The target is a DUF4440 domain-containing protein from a Candidatus Rokubacteria bacterium, possibly a single domain of it.

Target sequence: MACGALLVASTIVEAAGYIDTAAKFLTAWGRGNWEELATVAADRVTVSVDGKDSVIDVTSKKTDVTLVFPFKGLSTVRTGGAVTGVSVDDITVMVKGEEKKGKGTLTLAESDGKITVIKVAVQ

Starting minibinder, 68 residues: SSKKEERARERAEEAKELQKEAAEAAEKDPERVKEIKKEGEKILEELKDSYDVPLQVNKLILLVQAIL

Predicted complex (target, then binder):
């Protein structure tokens, strides 16, 4: 009974840190603000959809990736006990010229406070 | 226009305070976290016509869902 309190407090701290990085990324991306994006993104961020990859090149401020969603209906996604992503009701993603639209899950991999990979699953 | 910006800033500050309260209530008062979630959803609805939803509002929504 008493052990659960320590695990929840640790999990909440970890989730808050991840959420801070992920929310900053998604907000900066939605604003088209490369300077803000660079604070929470690796130099190159891989975006993957169905095994097709493209890059957000943060250093050169270039990308062919389309990733659009409303800032409404956002939900957390957990893997095991950890928050690993965000679910959205309506996403448009285009990678390598292939467009997908629908309910989506964005799994954002993080290293040292920076997003490195975004895997997008569209239903 | 400047009134819309001031309102968005006020809602962002409100969301920031609600994040602190949610973190403090997380273990011991889940009913308060549920109330905070509803408050966050109301803030989102008030900002639905905004071109730019403040970062703190997005963080609040994701945080309360992670707690619950």
């Amino acid at each position: 009974m008493a052990c659960g309190a320590l695990l929840v407090a640790s999990t909440i701290v970890e989730a808050a840190g991840y959420i801070d990085t992920a929310a900053k990324f998604l907000t900066a991306w939605g604003r088209g603000n490369w300077e803000e994006l660079a604070t929470v993104a690796a130099d190159r961020v891989t975006v993957s959809v169905d095994g097709k990859d493209s890059v957000i090149d943060v250093t050169s401020k270039k990308t062919d990736v389309t990733l659009v969603f409303p800032f409404k209906g956002l939900s957390t996604v957990r893997t095991g006990g950890a928050v690993t992503g965000v679910s959205v009701d309506d996403i448009t993603v285009m990678v390598k010229g292939e467009e997908k639209k629908g309910k989506g899950t964005l799994t954002l991999a993080e290293s040292d406070g920076k997003i490195t990979v975004i895997k997008v699953a569209v239903q | 226009s400047s009134k819309k910006e001031e309102r968005a800033r006020e809602r962002a500050e409100e969301a920031k305070e609600l994040q602190k309260e949610a973190a403090e209530a997380a273990e011991k008062d889940p009913e308060r976290v549920k109330e905070i979630k509803k408050e966050g959803e109301k803030i989102l609805e008030e900002l639905k016509d905004s071109y730019d939803v403040p970062l703190q509002v997005n963080k609040l929504i994701l945080l309360v869902q992670a707690i619950l």

The target's site combines helical residues, including Ile12, Ile19, Asp20, Lys24, Thr27, Arg31 and Phe71, with a loop and strand running from Leu74 to Arg78. The binder meets it mainly through its third helix. All structures and effects here come from computation, not experiment. Each mutant is made from, and compared with, the current lead, initially the starting design.

## Mutant 1

Problem: Binder Leu62 rests against target Ile19, Leu74, Thr76 and Val86, and binder Leu63 against Ala16. What follows from changing leucine 62 to valine and leucine 63 to isoleucine?

Solution: The pair is computed to be strongly unfavorable, with no reliable placement on the target. Beta-branched side chains may suit this helix poorly.

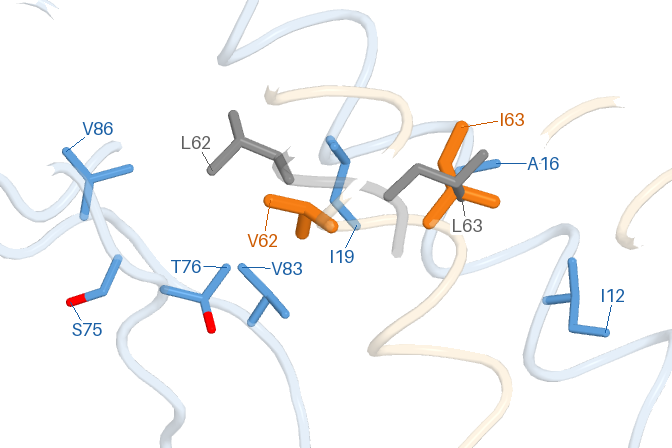
Leucine 62 to valine and leucine 63 to isoleucine near target Ala16 and Ile19, with old side chains gray, new ones orange and target residues blue. Only one of the repeated predictions is pictured each time, with dashes for its possible hydrogen bonds; the text goes by what most predictions agree on, which may be fewer bonds.

## Mutant 2

Problem: Binder Leu55 touches target Ala23, Lys24 and Thr27, while binder Lys59 forms a salt bridge with Asp20. How do leucine 55 to serine and lysine 59 to leucine fare?

Solution: They are computed to be very unfavorable. No convincing complex emerges, plausibly because nonpolar surface and a charge pair disappear together.

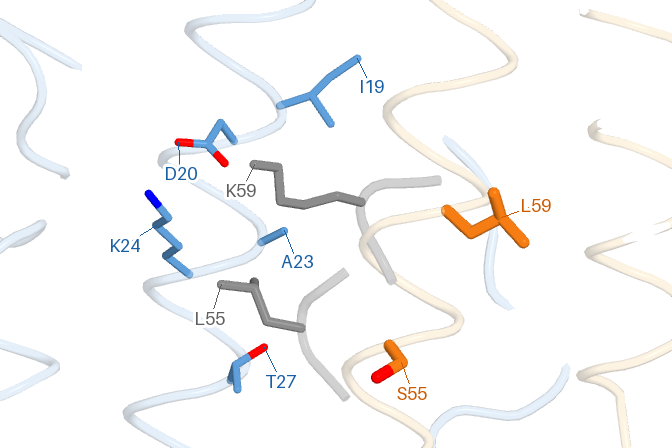
Leucine 55 to serine and lysine 59 to leucine near target Asp20 and Thr27.

## Mutant 3

Problem: What about lysine 59 to glutamine, opposite target Asp20, with leucine 62 to glutamate, opposite target Ile19 and Leu74?

Solution: The computed effect is highly unfavorable, and the binder's position becomes uncertain. Burying a carboxylate among hydrophobic residues is probably costly, as is losing the salt bridge.

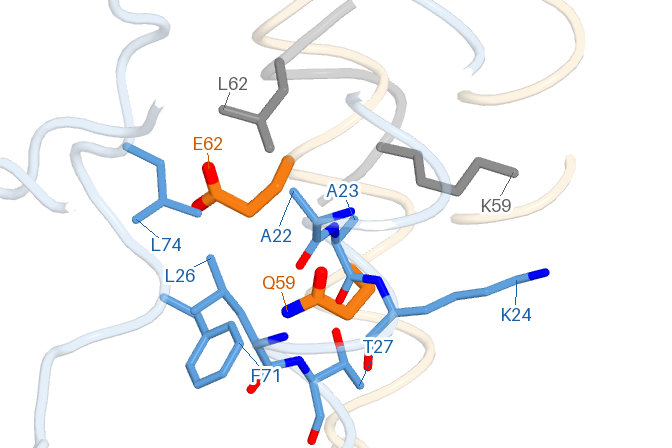
Lysine 59 to glutamine and leucine 62 to glutamate, overlaid on the earlier pose near target Ala23 and Leu74.

## Mutant 4

Problem: What does leucine 55 to lysine do alone, where the leucine meets target Ala23, Lys24 and Thr27?

Solution: It is computed to be strongly unfavorable, leaving no dependable binding mode. Lost leucine packing and repulsion from target Lys24 and Arg31 could both contribute.

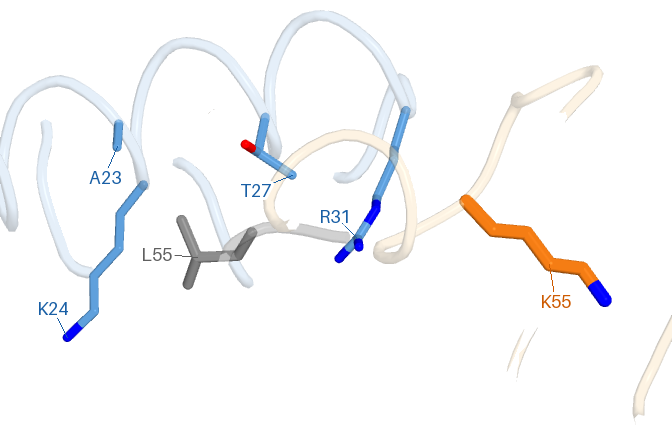
Leucine 55 to lysine, overlaid on the earlier pose near target Lys24 and Arg31.

## Mutant 5

Problem: Binder Ile61 grazes target Leu74, and binder Ile67 grazes Arg78. What comes of isoleucine 61 to valine with isoleucine 67 to leucine?

Solution: This is computed to be unfavorable. The new leucine reaches target Ile12, but binder Glu27 and Gln65 lose hydrogen bonds to the target backbone, which may outweigh that gain.

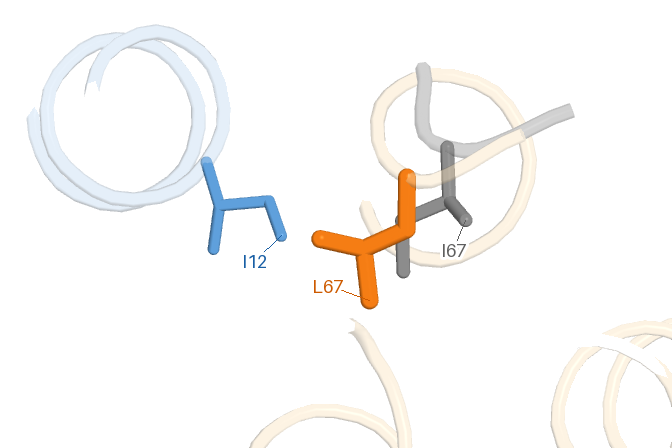
Isoleucine 67 to leucine beside target Ile12.

## Mutant 6

Problem: Binder Leu44 brushes target Phe71, and binder Leu62 sits among Ile19, Leu74 and Val86. How do leucine 44 to isoleucine and leucine 62 to isoleucine compare?

Solution: Together they are computed to be very unfavorable, with no trustworthy docking. Since the residues are isomers, shape or helix preference seems to matter.

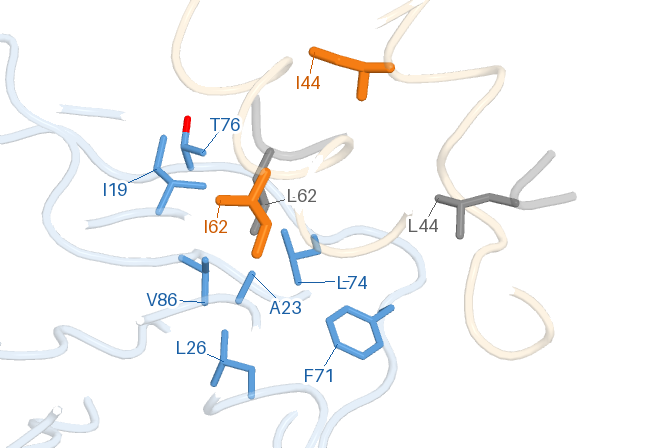
Leucine 44 to isoleucine and leucine 62 to isoleucine near target Phe71 and Leu74.

## Mutant 7

Problem: Binder Glu27 hydrogen-bonds to the target backbone at Ala9, as binder Gln65 does at Leu74 and Thr76. What if we change glutamate 27 to methionine and glutamine 65 to leucine?

Solution: A strongly unfavorable result is computed, without a well-defined complex. Neither new side chain can make those bonds, although that need not be the cause.

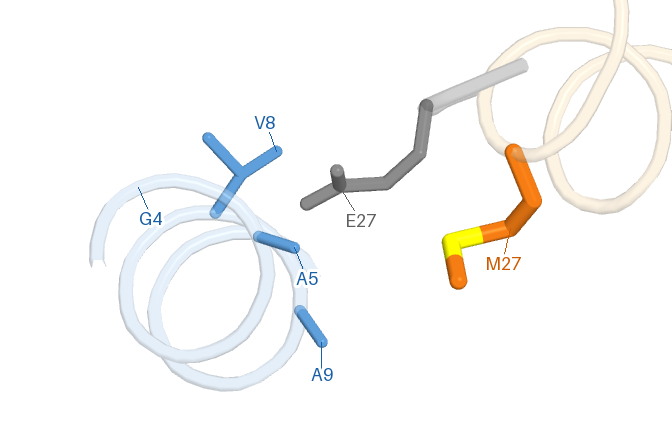
Glutamate 27 to methionine, overlaid on the earlier pose near target Val8 and Ala9.

## Mutant 8

Problem: Binder Ala23 and Leu47 have no lasting target contact. What do alanine 23 to methionine and leucine 47 to asparagine bring?

Solution: The pair is computed to be favorable, and both enter the current lead. The methionine reaches target Ile12, Val13 and Ala16, plausibly extending the hydrophobic interface, while the asparagine finds no partner. Binder Tyr51 also settles against target Thr27 and Arg31, though binder Asp52 loses its salt bridge.

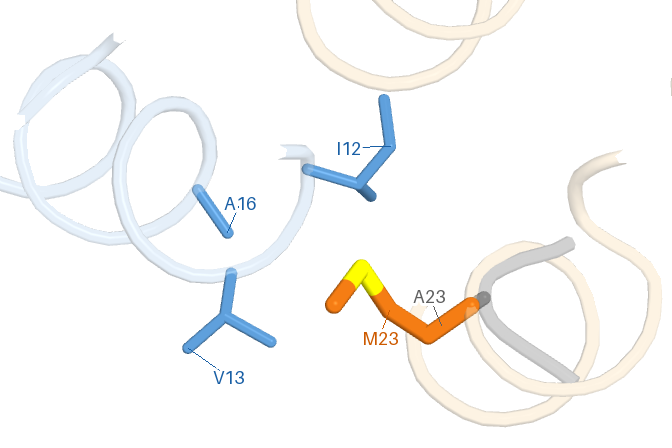
Alanine 23 to methionine beside target Ile12, Val13 and Ala16.

## Mutant 9

Problem: Binder Tyr51 now lies against target Thr27 and Arg31, and binder Lys59 still pairs with Asp20. How do tyrosine 51 to aspartate and lysine 59 to tyrosine fare?

Solution: They are computed to be highly unfavorable. The binder cannot be placed reliably, perhaps because it gives up both aromatic packing and a salt bridge.

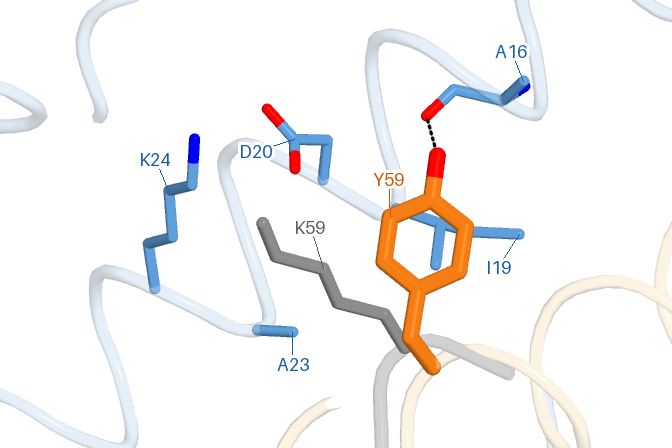
Lysine 59 to tyrosine near target Asp20 and Lys24.

## Mutant 10

Problem: Binder Glu41, in the second helix, makes no consistent target contact. What does glutamate 41 to leucine do?

Solution: It is computed to be strongly favorable and joins the current lead. The leucine also lacks a steady partner, but binder Lys48 gains a backbone hydrogen bond to target Arg31, and binder Tyr51 engages target Ala28 and Asn33. Direct contact does not explain the gain; the binder's helices may settle differently.

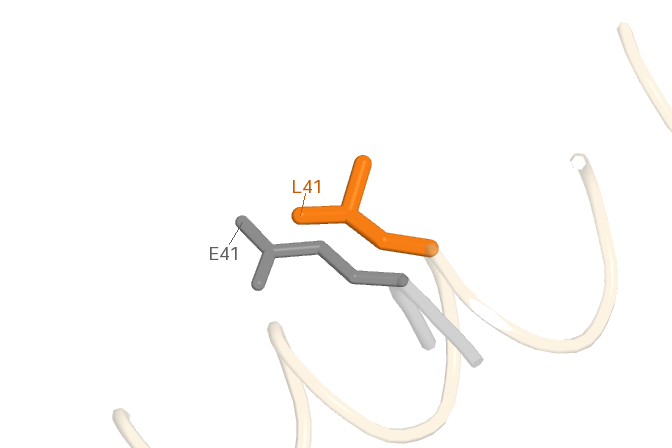
Glutamate 41 to leucine, with no target residue close enough to draw.

## Mutant 11

Problem: Binder Asn58 touches target Leu74, whereas binder Leu68 has no regular partner. What follows from asparagine 58 to alanine with leucine 68 to threonine?

Solution: The computed effect is unfavorable. The alanine meets target Phe71, but the contacts just gained by binder Lys48 and Tyr51 vanish, suggesting a shifted fit.

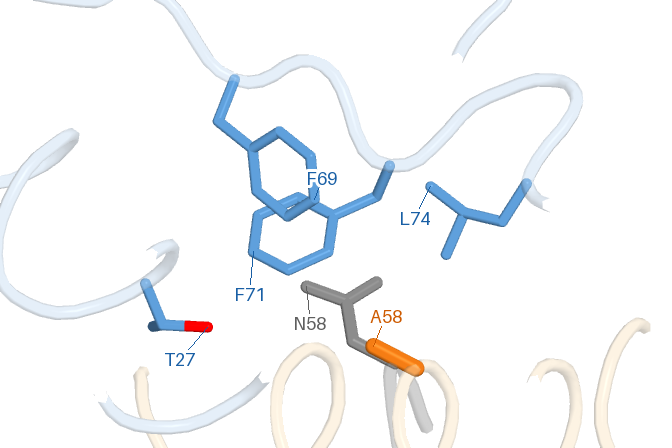
Asparagine 58 to alanine near target Phe71 and Leu74.

## Mutant 12

Problem: Binder Glu27 now skims target Ile12, and the backbone of binder Ala66 hydrogen-bonds to Arg78. What about glutamate 27 to proline with alanine 66 to leucine?

Solution: This is computed to be very unfavorable. The leucine keeps that bond and reaches target Ala15 and Ile19, while the proline makes no steady contact. Extra bulk or a constrained loop may displace the binder.

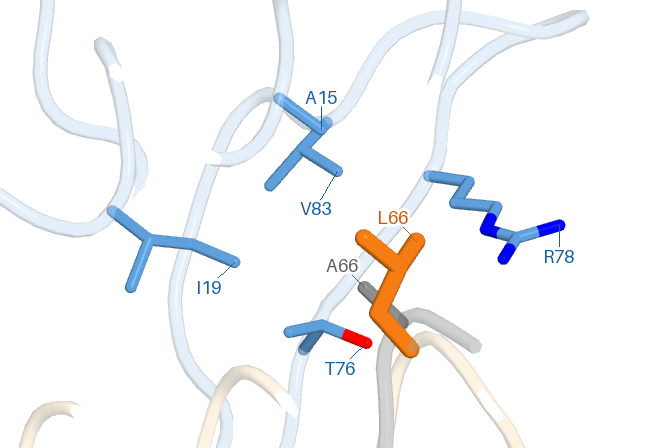
Alanine 66 to leucine near target Ala15, Ile19 and Arg78.

## Mutant 13

Problem: With binder Lys59 paired to target Asp20 and binder Gln65 against Ser75, what do lysine 59 to methionine and glutamine 65 to glutamate do?

Solution: They are computed to be strongly unfavorable, yielding no credible arrangement. Methionine offers length without charge, so the missing salt bridge is one suspect.

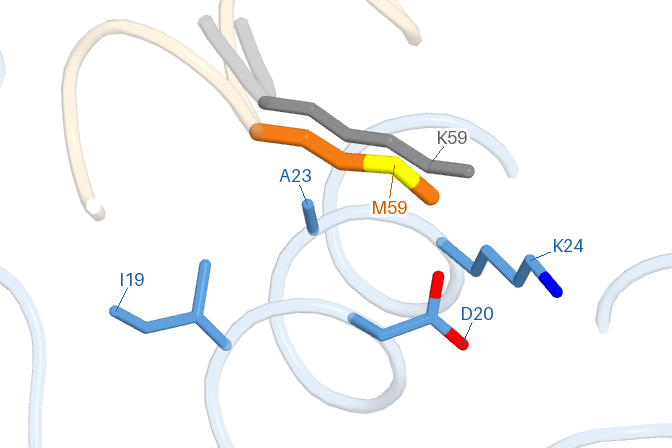
Lysine 59 to methionine near target Asp20.

## Mutant 14

Problem: What happens with lysine 59 to arginine, opposite target Asp20, and leucine 63 to isoleucine, opposite target Ala16?

Solution: A highly unfavorable outcome is computed. The arginine lacks the salt bridge and remains near the positive target Lys24, while the isoleucine touches Ala16, Ile19 and Asp20. Keeping the charge is apparently not enough in this pairing.

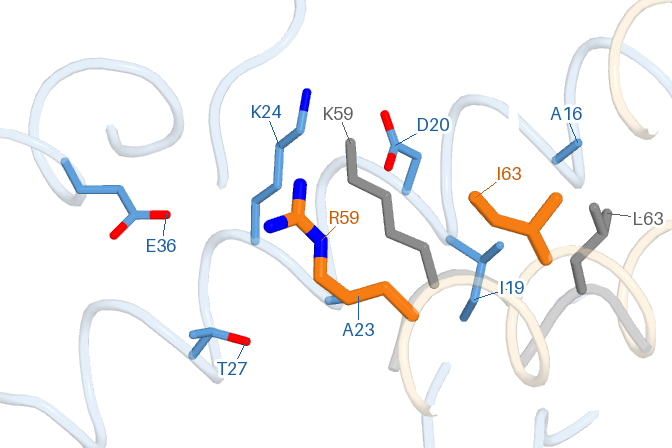
Lysine 59 to arginine and leucine 63 to isoleucine near target Asp20 and Lys24.

## Mutant 15

Problem: Binder Glu45 has no persistent contact, and binder Pro54 leans on target Phe69. How do glutamate 45 to lysine and proline 54 to glutamate fare?

Solution: The pair is computed to be favorable, and the current lead takes both. The new glutamate touches target Thr27 and forms a salt bridge with Arg31, while the lysine finds no target partner. The bridge is a plausible contributor, as is removing proline from a helix.

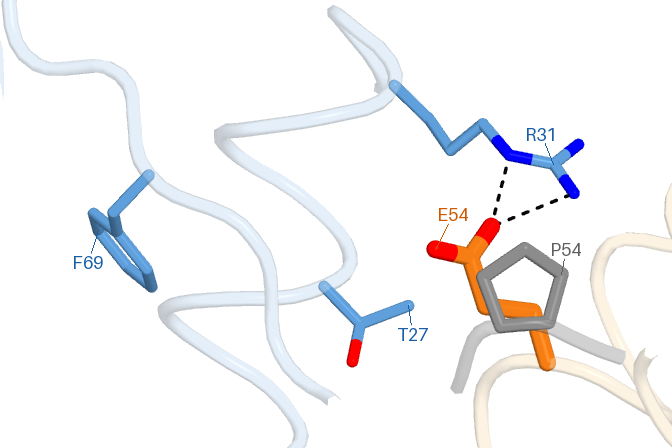
Proline 54 to glutamate near target Thr27, Arg31 and Phe69.

## Mutant 16

Problem: Binder Glu54 pairs with target Arg31, and binder Leu55 covers Lys24 and Thr27. What comes of glutamate 54 to isoleucine with leucine 55 to alanine?

Solution: The result is computed to be very unfavorable. The isoleucine makes no lasting contact and the alanine scarcely reaches target Thr27, so lost charge pairing and packing are likely causes.

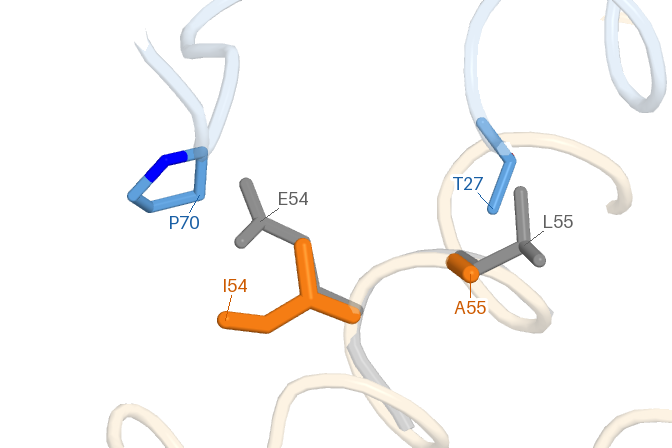
Glutamate 54 to isoleucine and leucine 55 to alanine near target Thr27 and Pro70, with the old binder overlaid on the new pose.

## Mutant 17

Problem: What about leucine 55 to isoleucine, against target Lys24 and Thr27, with alanine 66 to lysine, where the backbone bonds to target Thr76 and Arg78?

Solution: These are computed to be strongly unfavorable. The isoleucine retains only target Thr27, and the lysine touches Ala15 and Val83 but lies near Arg78. Reduced packing and charge repulsion could each contribute.

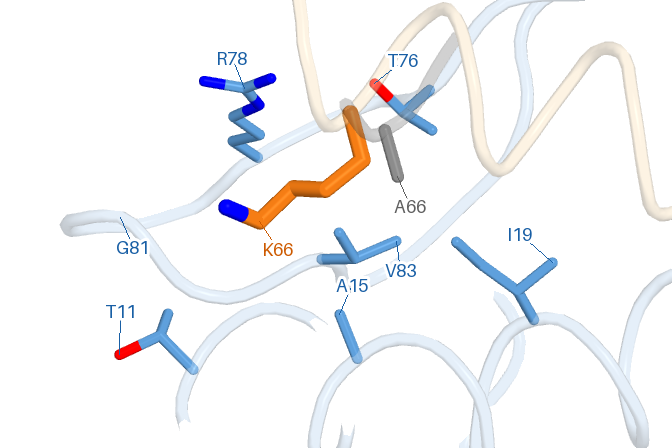
Alanine 66 to lysine near target Ala15, Arg78 and Val83.

## Mutant 18

Problem: Binder Leu63 now lightly contacts target Ile12 and Ile19, while binder Gln65 meets Ser75 and bonds through its backbone to Thr76. What do leucine 63 to lysine and glutamine 65 to alanine do?

Solution: They are computed to be favorable, and both are kept. The lysine lies along target Ile19 and forms a salt bridge with Asp20, while the alanine still touches Ser75. A hydrocarbon stem with a charged tip seems suited to that Ile19 and Asp20 surface, although neither mutation is tested alone.

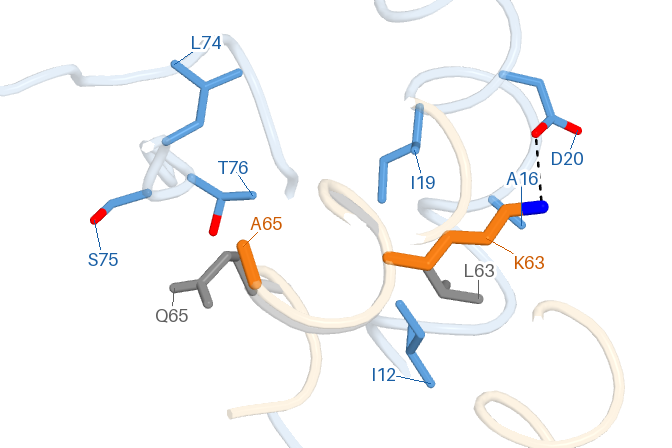
Leucine 63 to lysine and glutamine 65 to alanine near target Ile19, Asp20 and Ser75.

## What the target wants

The best design is mutant 18, which also carries the mutations of mutants 8, 10 and 15. It is computed to be far more favorable than the start, with a confidently predicted interface.

Final sequence: SSKKEERARERAEEAKELQKEAMEAAEKDPERVKEIKKEGLKILKENKDSYDVELQVNKLILKVAAIL

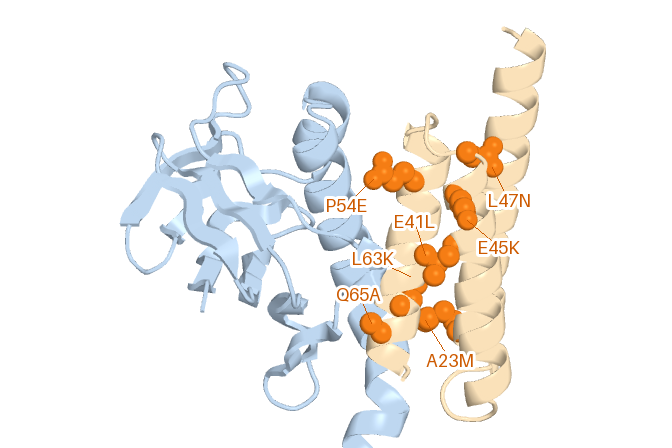
The final complex, with the target pale blue, the binder pale orange and side chains that differ from the start as orange spheres.

The predictions favor a third helix with leucine at binder position 55, against target Lys24 and Thr27, and at 62, against target Ile19, Leu74 and Val86. Around these they favor complementary charges, with binder Glu54 facing target Arg31 and binder Lys59 and Lys63 facing target Asp20. Every replacement of binder Lys59 or Leu62 fares poorly, though always alongside another mutation.

At the edges, the preferred design sets binder Met23 against target Ile12, binder Tyr51 against target Arg31, and small alanines at 65 and 66 along the target strand. Binder Leu41, the one gain traced to a single mutation, ultimately touches target Lys72.

The predictions disfavor lysine at binder position 55. With less certainty, since the mutations come in pairs, they also argue against short or beta-branched residues at 55 and 62, negative charge at 62, and bulk or positive charge at 66.